The target is a cyclophilin-like domain-containing protein from Bacteroidales.

Target sequence: MRKLIMMICLMLSVFTPAAQAQLKTTDNQNKTNMESNTIKLTVEGGKTFTVTLEDNSSAQVLKEHLAKRNITVEMNDYGDMEKVGSLGISLPRNDRQTTTGPGDIILYLGNNLVIYYDTNSWNFTRIGKVDGVSTRKEMLDLLGGTGKISVTLSLE

Starting minibinder sequence: ESPAERERRYREALEYVEPALEELEERLEEARESGEMSAAEVANYMRNAMRTFELLLQSDPDAAIEEAAGIV

Here is the predicted structure of the unmutated complex.
Amino acid sequence: MRKLIMMICLMLSVFTPAAQAQLKTTDNQNKTNMESNTIKLTVEGGKTFTVTLEDNSSAQVLKEHLAKRNITVEMNDYGDMEKVGSLGISLPRNDRQTTTGPGDIILYLGNNLVIYYDTNSWNFTRIGKVDGVSTRKEMLDLLGGTGKISVTLSLE
Amino acid sequence: ESPAERERRYREALEYVEPALEELEERLEEARESGEMSAAEVANYMRNAMRTFELLLQSDPDAAIEEAAGIV
């Protein structure tokens, strides 16, 4: 009974504003990209890989920015656990206590992109997870190893 | 902002950040000694606090000062 009432209220919330805004602002390609729950990350001189996005406002606003232009992030290693760099924009924060692993994509302080290849525990916003990665080695292989990199985010 | 101005803002922020990190380290050691935190929890907290200030000092020194003030 209680959970059915919650589902009905949630469905009423979902059926009005977001669908209308999406129909107003898209051509076929942009509509398809905005409906997709993935983005692409391309390492300069390296590989392109897919990230499945979290269902939150941080990831949604990121997609809205990427629909207008790609974002390139200059990234450095920190603590032998992550690549980190400034997005150059601020996104909504959805911080909660989080333990990371290889392939986790994090927003930190609202404006830093973090790609984890090892474990850290802190108050983070999840953005998404790299598809097909479960180990440190796999994630570092996609990133081209340790060292400074340039990563471009795009909708495709 | 000129390189000299950026250096001055960075150094000014360090005057607030360094004492705040020293205070934080003392409070974390007290928590470890009292058993409220393990050695691993203290190390994790300190590593992430240092990381936070490194990011803020490079990009937004005024935010670094504000964060340092929140530590006491």

All structures and outcomes described here are computational predictions, and none has been checked by experiment.

## Design 1: Asn44His + Thr52Trp

The predicted effect of Asn44His + Thr52Trp, both in binder helix 2, is strongly negative. In the starting binder, Asn44 hydrogen bonds to the backbone of target Ser121, while Thr52 hydrogen bonds to target Tyr108 and rests against Leu109. The variant cannot be placed reliably on the target. Tryptophan may be too large for the space threonine occupies, but the two substitutions cannot be judged separately, and neither is kept.

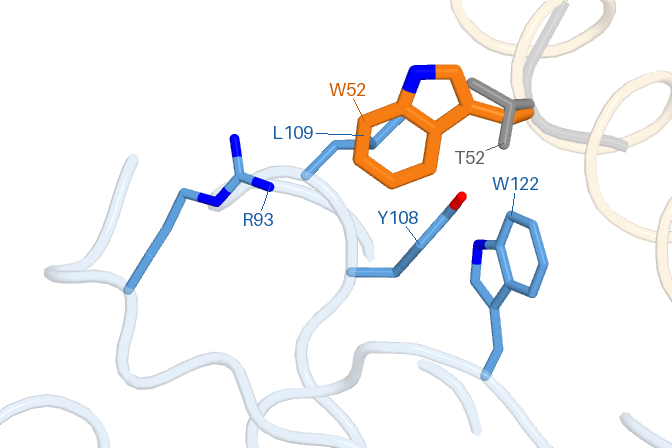
Thr52Trp overlaid on the starting pose near target Arg93, Tyr108, Leu109 and Trp122, with the old side chain gray, the new one orange and target residues blue. In every panel, a dashed line is a polar contact in that particular model; only those that persist from model to model count as bonds in the text.

## Design 2: Asn48Ile

Asn48Ile, in helix 2, has a strongly negative predicted effect. Binder Asn48 hydrogen bonds to target Asn120 and the Ser121 backbone while lying against Trp122. With isoleucine, no dependable binding arrangement emerges. Its branched hydrocarbon side chain cannot form hydrogen bonds, which probably accounts for the loss. The starting sequence remains the best design so far.

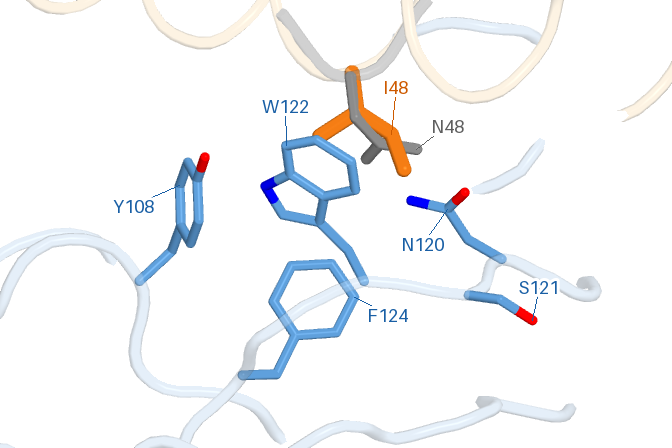
Asn48Ile overlaid on the starting pose, with target Tyr108, Asn120, Ser121, Trp122 and Phe124.

## Design 3: Glu54Asp

For Glu54Asp, in helix 2, the predicted effect is positive. Both the old and the new side chain hydrogen bond to target Tyr78 and sit against it, so the contacts alone do not explain the gain. Aspartate is one methylene shorter and may hold the same interaction with less loss of flexibility. This becomes the best design so far, and Asp54 is carried forward.

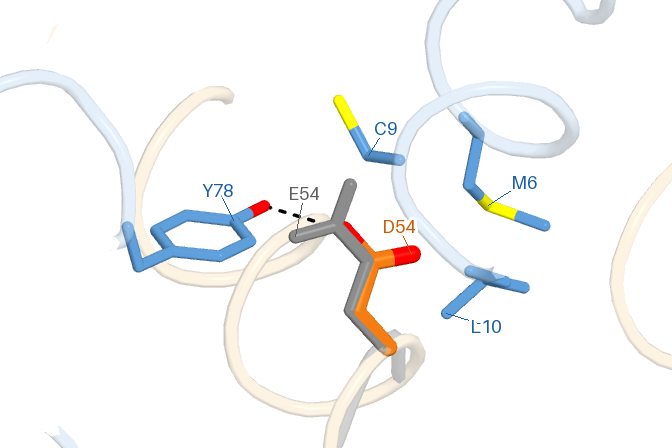
Glu54Asp with the previous binder overlaid on the new pose, near target Tyr78, Met6, Cys9 and Leu10.

## Design 4: Met50Arg + Arg51Asp

Together, the helix 2 substitutions Met50Arg + Arg51Asp give a strongly negative predicted effect. Binder Met50 only grazes target Tyr78, whereas Arg51 lies against target Tyr78, Glu82 and Tyr108 and forms a salt bridge with Glu82. The variant has no reliable placement. Replacing that salt bridge with two like charges is a plausible cause, although Met50Arg may contribute. Both substitutions are discarded.

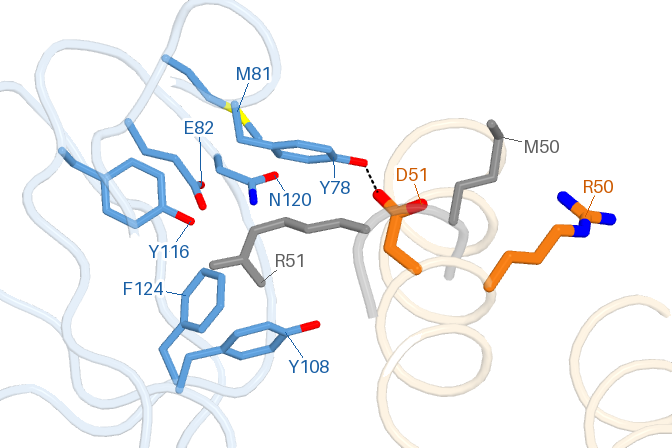
Met50Arg + Arg51Asp among target residues including Tyr78, Glu82, Tyr108 and Phe124.

## Design 5: Arg47Tyr

The predicted effect of Arg47Tyr, in helix 2, is neutral. Binder Arg47 hydrogen bonds to target Asn120. In a shifted pose, tyrosine instead hydrogen bonds to the backbone of target Tyr78 and contacts Tyr78, Gly79, Met81 and Asn120. The broader contact brings no net gain, perhaps because it only offsets what arginine provides. Arg47 is retained.

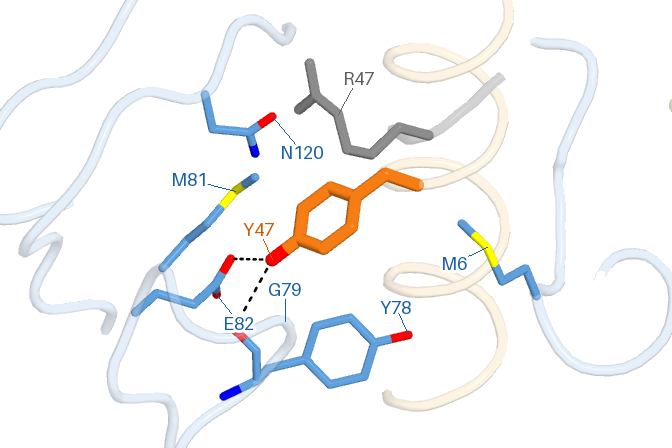
Arg47Tyr beside target residues including Tyr78, Gly79, Met81 and Asn120.

## Design 6: Glu22Asp

Glu22Asp, in helix 1, leaves the prediction essentially unchanged. Neither side chain makes a lasting contact with the target, although the binder repositions. Keeping the same charge at a site outside the interface appears to matter little, and the substitution is not adopted.

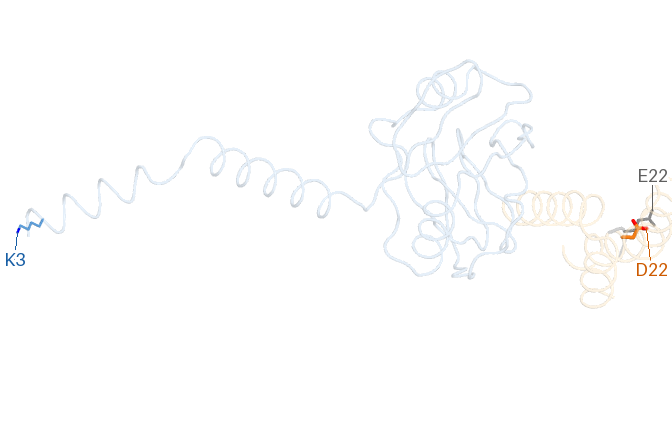
Glu22Asp shown with target Lys3.

## Design 7: Glu18Leu

With Glu18Leu, in helix 1, the predicted effect is negative. The pose changes, but neither residue engages the target consistently, so direct contacts offer no explanation. Exchanging a charged side chain for a hydrophobic one might disturb the binder's own surface or helix packing. Glu18 stays.

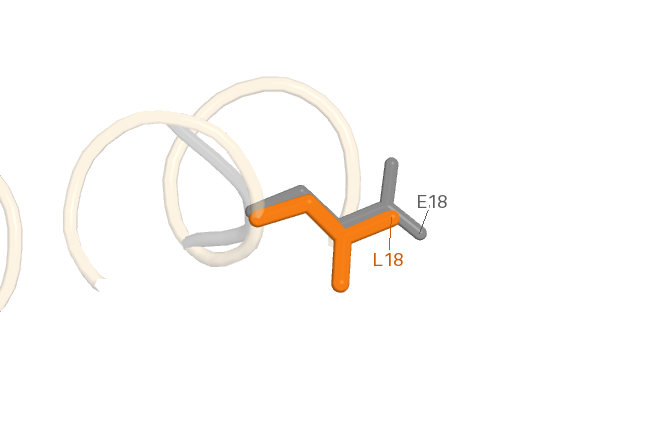
Glu18Leu with the previous binder overlaid on the new pose and no target residue near enough to draw.

## Design 8: Tyr10Leu

Tyr10Leu, in helix 1, has a neutral predicted effect. The binder settles differently, but position 10 has no persistent target contact before or after. Its aromatic ring therefore seems dispensable for predicted binding. Design 3 remains the best design so far.

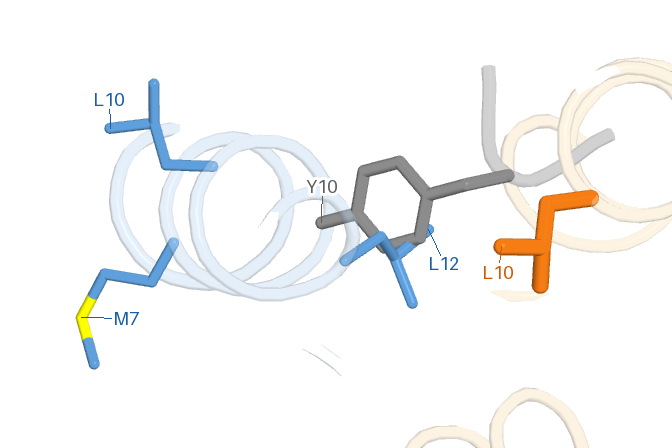
Tyr10Leu shown with target Met7, Leu10 and Leu12.

## Design 9: Met46Phe

For Met46Phe, the predicted effect is negligible. Although this position belongs to helix 2, which carries the interface, neither methionine nor phenylalanine holds a contact with the target. The larger ring is apparently accommodated, with a change in pose, and the substitution is not kept.

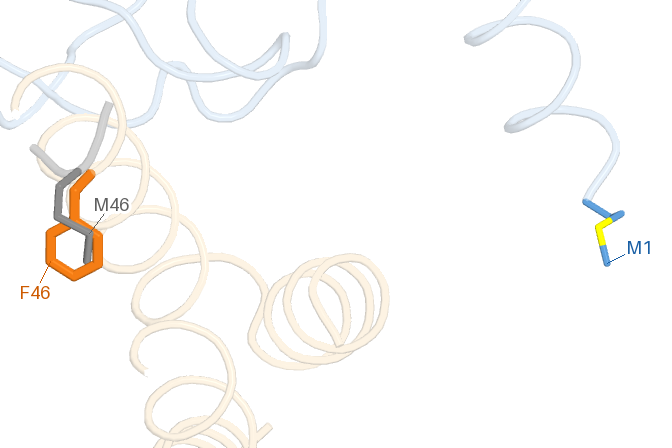
Met46Phe shown with target Met1.

## Design 10: Gln58Pro

The predicted effect of Gln58Pro, toward the end of helix 2, is positive. Neither residue contacts the target consistently, so the gain has no direct explanation at the interface. Proline restricts the backbone and may reshape the end of the helix, which would fit the accompanying shift in pose. The best design so far now carries Glu54Asp + Gln58Pro.

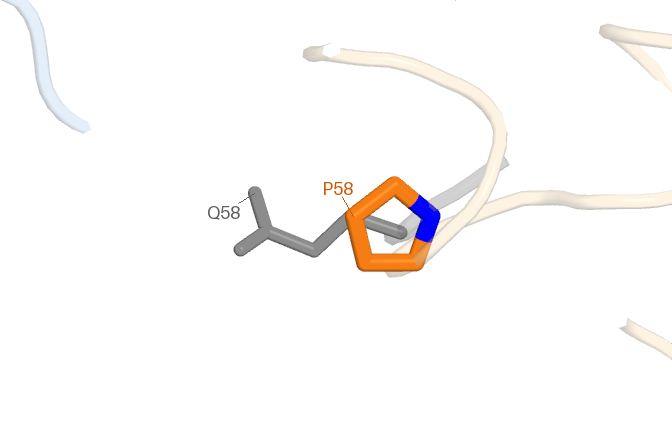
Gln58Pro with the previous binder overlaid on the new pose and no target residue within drawing range.

## Design 11: Gly70Asp

Gly70Asp, in helix 3, is neutral in its predicted effect. The binder moves on the target, but neither glycine nor aspartate forms a stable contact with it. An added negative charge near the binder's C terminus seems tolerated without being useful, and Gly70 is retained.

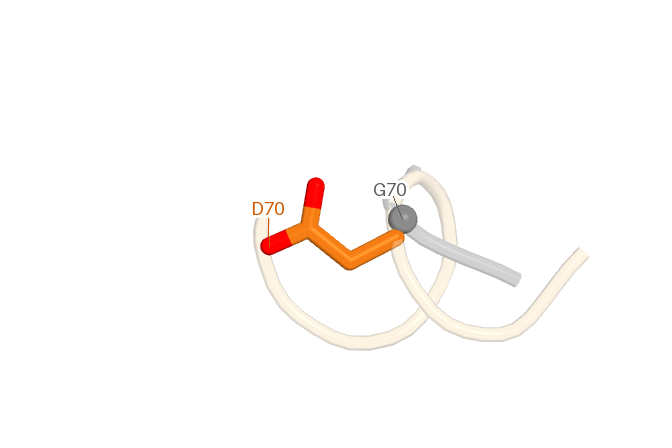
Gly70Asp with the previous binder overlaid on the new pose and no target residue close enough to show.

## Design 12: Asn48Tyr

For Asn48Tyr, the predicted effect is strongly negative. The asparagine's hydrogen bonds to target Asn120 and the Ser121 backbone disappear. Tyrosine instead hydrogen bonds to target Glu82 and Tyr116 and contacts Tyr78, Met81, Glu82, Tyr108, Asn120, Trp122 and Phe124.

The binder also shifts. Its Tyr45 gains a hydrogen bond to target Gln97 and a contact with Ser121, and its Ala49 meets target Trp122. However, binder Asn44 loses its bond to the target Ser121 backbone, and binder Asp54 loses its hold on target Tyr78. The large ring seems to win its contacts by displacing more valuable ones, so Asn48 stays.

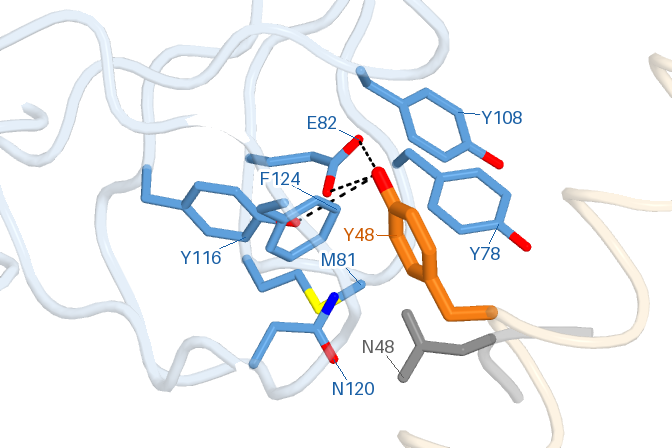
Asn48Tyr among target Tyr78, Met81, Glu82, Tyr108, Tyr116, Asn120 and Phe124.

## Design 13: Asn48Met

Asn48Met produces a strongly negative predicted effect. Methionine lies against target Tyr108, Trp122 and Phe124 but does not reproduce the hydrogen bonds to Asn120 and the Ser121 backbone. As the pose changes, binder Asn44 also loses its bond to that backbone. Even with aromatic neighbors, hydrophobic contact appears unable to replace the polar interactions here. The substitution is discarded.

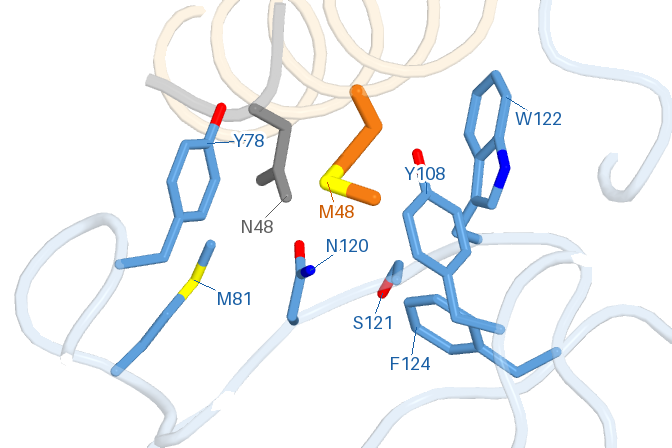
Asn48Met beside target residues including Tyr108, Asn120, Ser121, Trp122 and Phe124.

## Design 14: Gly70Ser

Gly70Ser, in helix 3, has no appreciable predicted effect. Like glycine and aspartate at this position, serine makes no sustained contact with the target, suggesting that the site contributes little to recognition. Design 10 remains the best design so far.

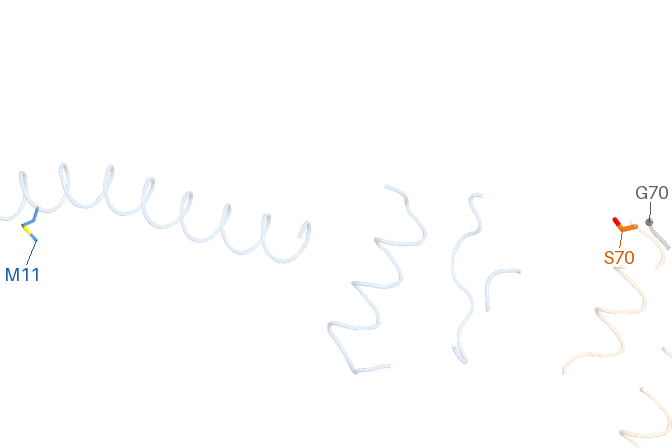
Gly70Ser shown with target Met11.

## Design 15: Leu55Ile + Glu67Arg

The combined predicted effect of Leu55Ile + Glu67Arg is positive. In helix 2, Leu55 contacts target Val84 and Tyr108, whereas isoleucine keeps only Tyr108 in an altered pose. In helix 3, Glu67 has no regular target contact, while arginine brushes target Tyr108 and Leu109.

These contacts do not clearly explain the gain. The charge reversal might improve the binder's electrostatics, but this design alone cannot assign credit to either substitution. Both join Asp54 and Pro58 in the best design so far.

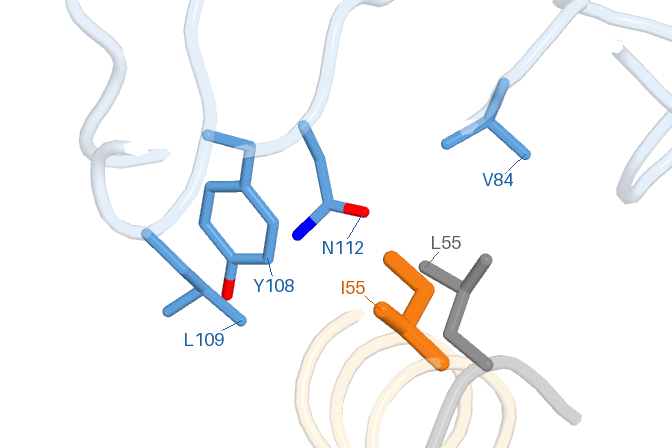
Leu55Ile with target Val84, Tyr108, Leu109 and Asn112.

## Design 16: Leu21Met + Gly70Leu

With Leu21Met + Gly70Leu, in helices 1 and 3 respectively, the predicted effect is neutral. The pose moves, yet neither position maintains a target contact before or after substitution. Both hydrophobic replacements appear tolerated in this combination, and neither is carried forward.

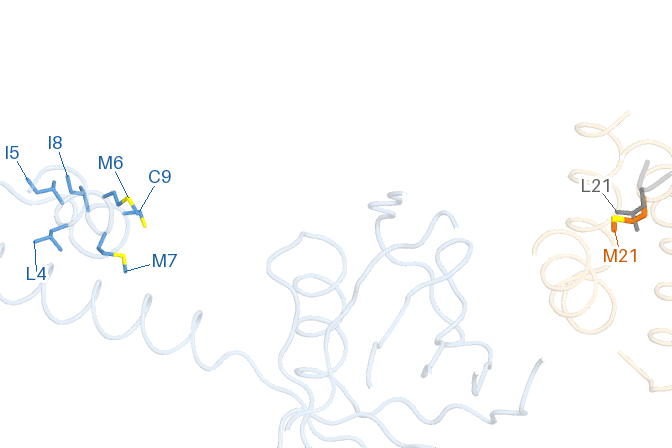
Leu21Met shown with the target segment from Leu4 to Cys9.

## Design 17: Val17Ser + Asp54Gln

Val17Ser + Asp54Gln has a strongly negative predicted effect. Binder Gln54 contacts target Tyr78 and Leu12 but lacks aspartate's hydrogen bond to Tyr78. In the shifted pose, binder Arg47 gains contacts with target Tyr78 and Met81, and its backbone hydrogen bonds to Tyr78, while binder Thr52 loses its packing against target Tyr108.

Losing the carboxylate may be responsible, since both acidic residues at position 54 form the hydrogen bond. However, although position 17 in helix 1 has no lasting target contact, serine there could weaken the binder's own fold. The causes cannot be separated, and both substitutions are dropped.

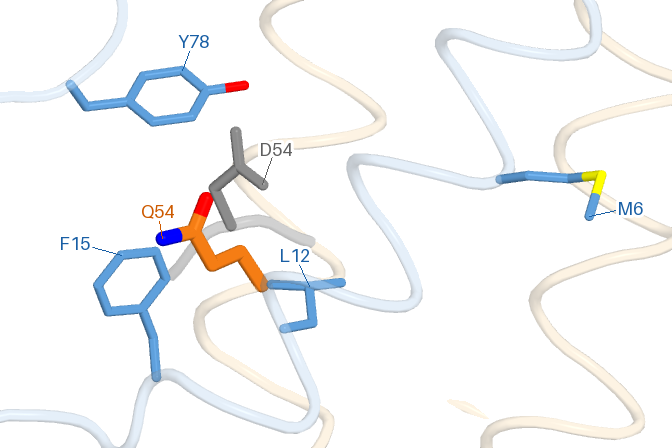
Asp54Gln with target Tyr78, Met6, Leu12 and Phe15.

## Design 18: Ile55Leu

For Ile55Leu, which restores the original residue while retaining Arg67, the predicted effect is neutral. Leucine keeps the contact with target Tyr108 and adds Val84 and Asn112. As the binder repositions, its Thr52 gains contact with target Leu109 and its Arg51 loses contact with target Phe124. The two isomers seem interchangeable, which points to Glu67Arg as the likelier source of the gain in design 15. Ile55 is retained.

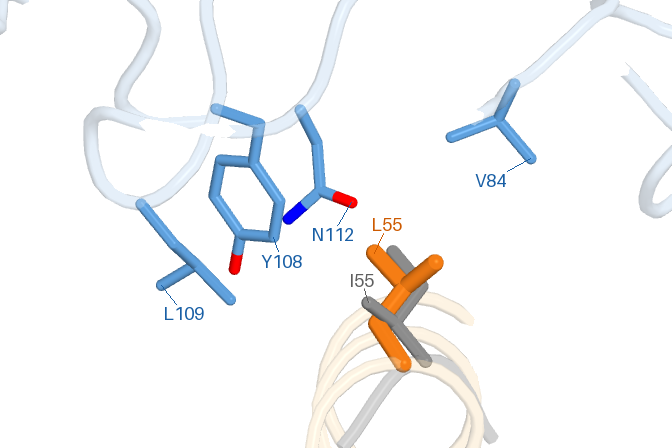
Ile55Leu with target Val84, Tyr108, Leu109 and Asn112.

## Design 19: Leu14Arg + Asn48His

The predicted effect of Leu14Arg + Asn48His is strongly negative. Histidine preserves the hydrogen bond to target Asn120 and the contact with Trp122, but not the bond to the Ser121 backbone. In the changed pose, binder Arg47 gains a hydrogen bond to target Asn120, while binder Arg51 and Thr52 lose their packing against target Glu82 and Tyr108, respectively.

The missing backbone bond is a plausible cause, consistent with the other substitutions at position 48. Position 14 in helix 1 forms no persistent target contact, but arginine there could also disturb the fold. Neither substitution is kept.

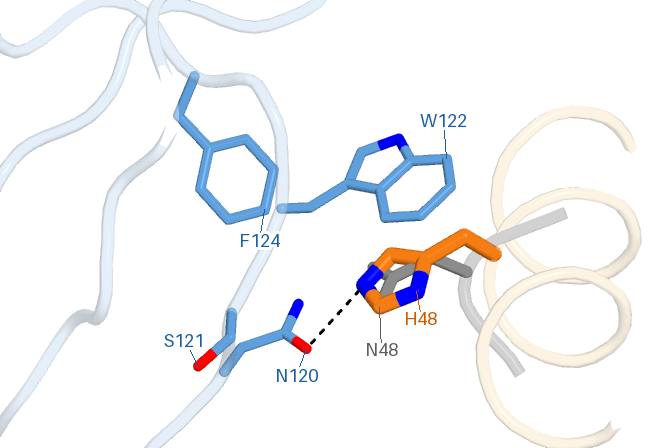
Asn48His with target Asn120, Ser121, Trp122 and Phe124.

## Final design and target preferences

The best design overall is design 15, carrying Glu54Asp + Leu55Ile + Gln58Pro + Glu67Arg. Relative to the start, the predicted effect is strongly positive, and the interface is modelled with confidence.

Final sequence: ESPAERERRYREALEYVEPALEELEERLEEARESGEMSAAEVANYMRNAMRTFDILLPSDPDAAIERAAGIV

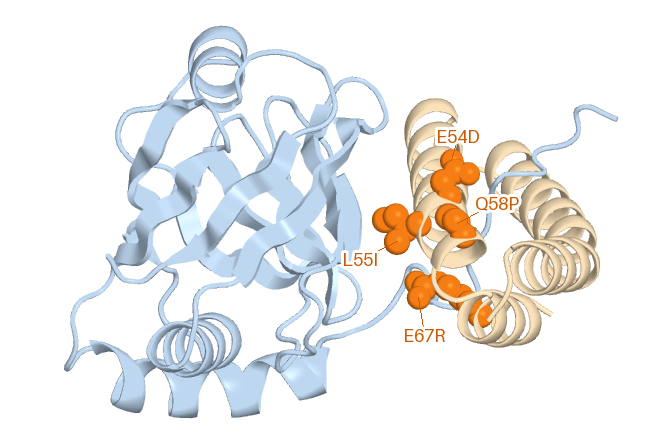
The whole final complex, with the target pale blue, the binder pale orange and side chains that differ from the start as orange spheres.

The predictions favor a binder whose helix 2 places compact polar groups among the target's aromatic residues. The clearest preference is asparagine at position 48, which hydrogen bonds to target Asn120 and the Ser121 backbone while resting on Trp122. Position 54 favors an acid that bonds to target Tyr78, with aspartate ahead of glutamate. Binder Arg51 pairs with target Glu82 amid Tyr78, Tyr108 and Phe124, and binder Asn44 and Thr52 bond to the target's Ser121 backbone and Tyr108, respectively. These three appear worth preserving, although the evidence comes from paired substitutions.

Hydrophobic contacts complete the site. Either isoleucine or leucine serves at position 55 against target Tyr108, while binder Tyr45 and Leu56, neither of which is varied, meet target Trp122 and Leu109. Beyond the main contacts, the predictions favor proline at position 58 and probably arginine at 67, and disfavor leucine at 18.

Above all, the predictions argue against hydrophobic or aromatic replacements for Asn48 and, less directly, against an acid at 51, bulk at 52 or loss of the acid at 54. Broader contact with this target is not favored when it costs the binder its established hydrogen bonds.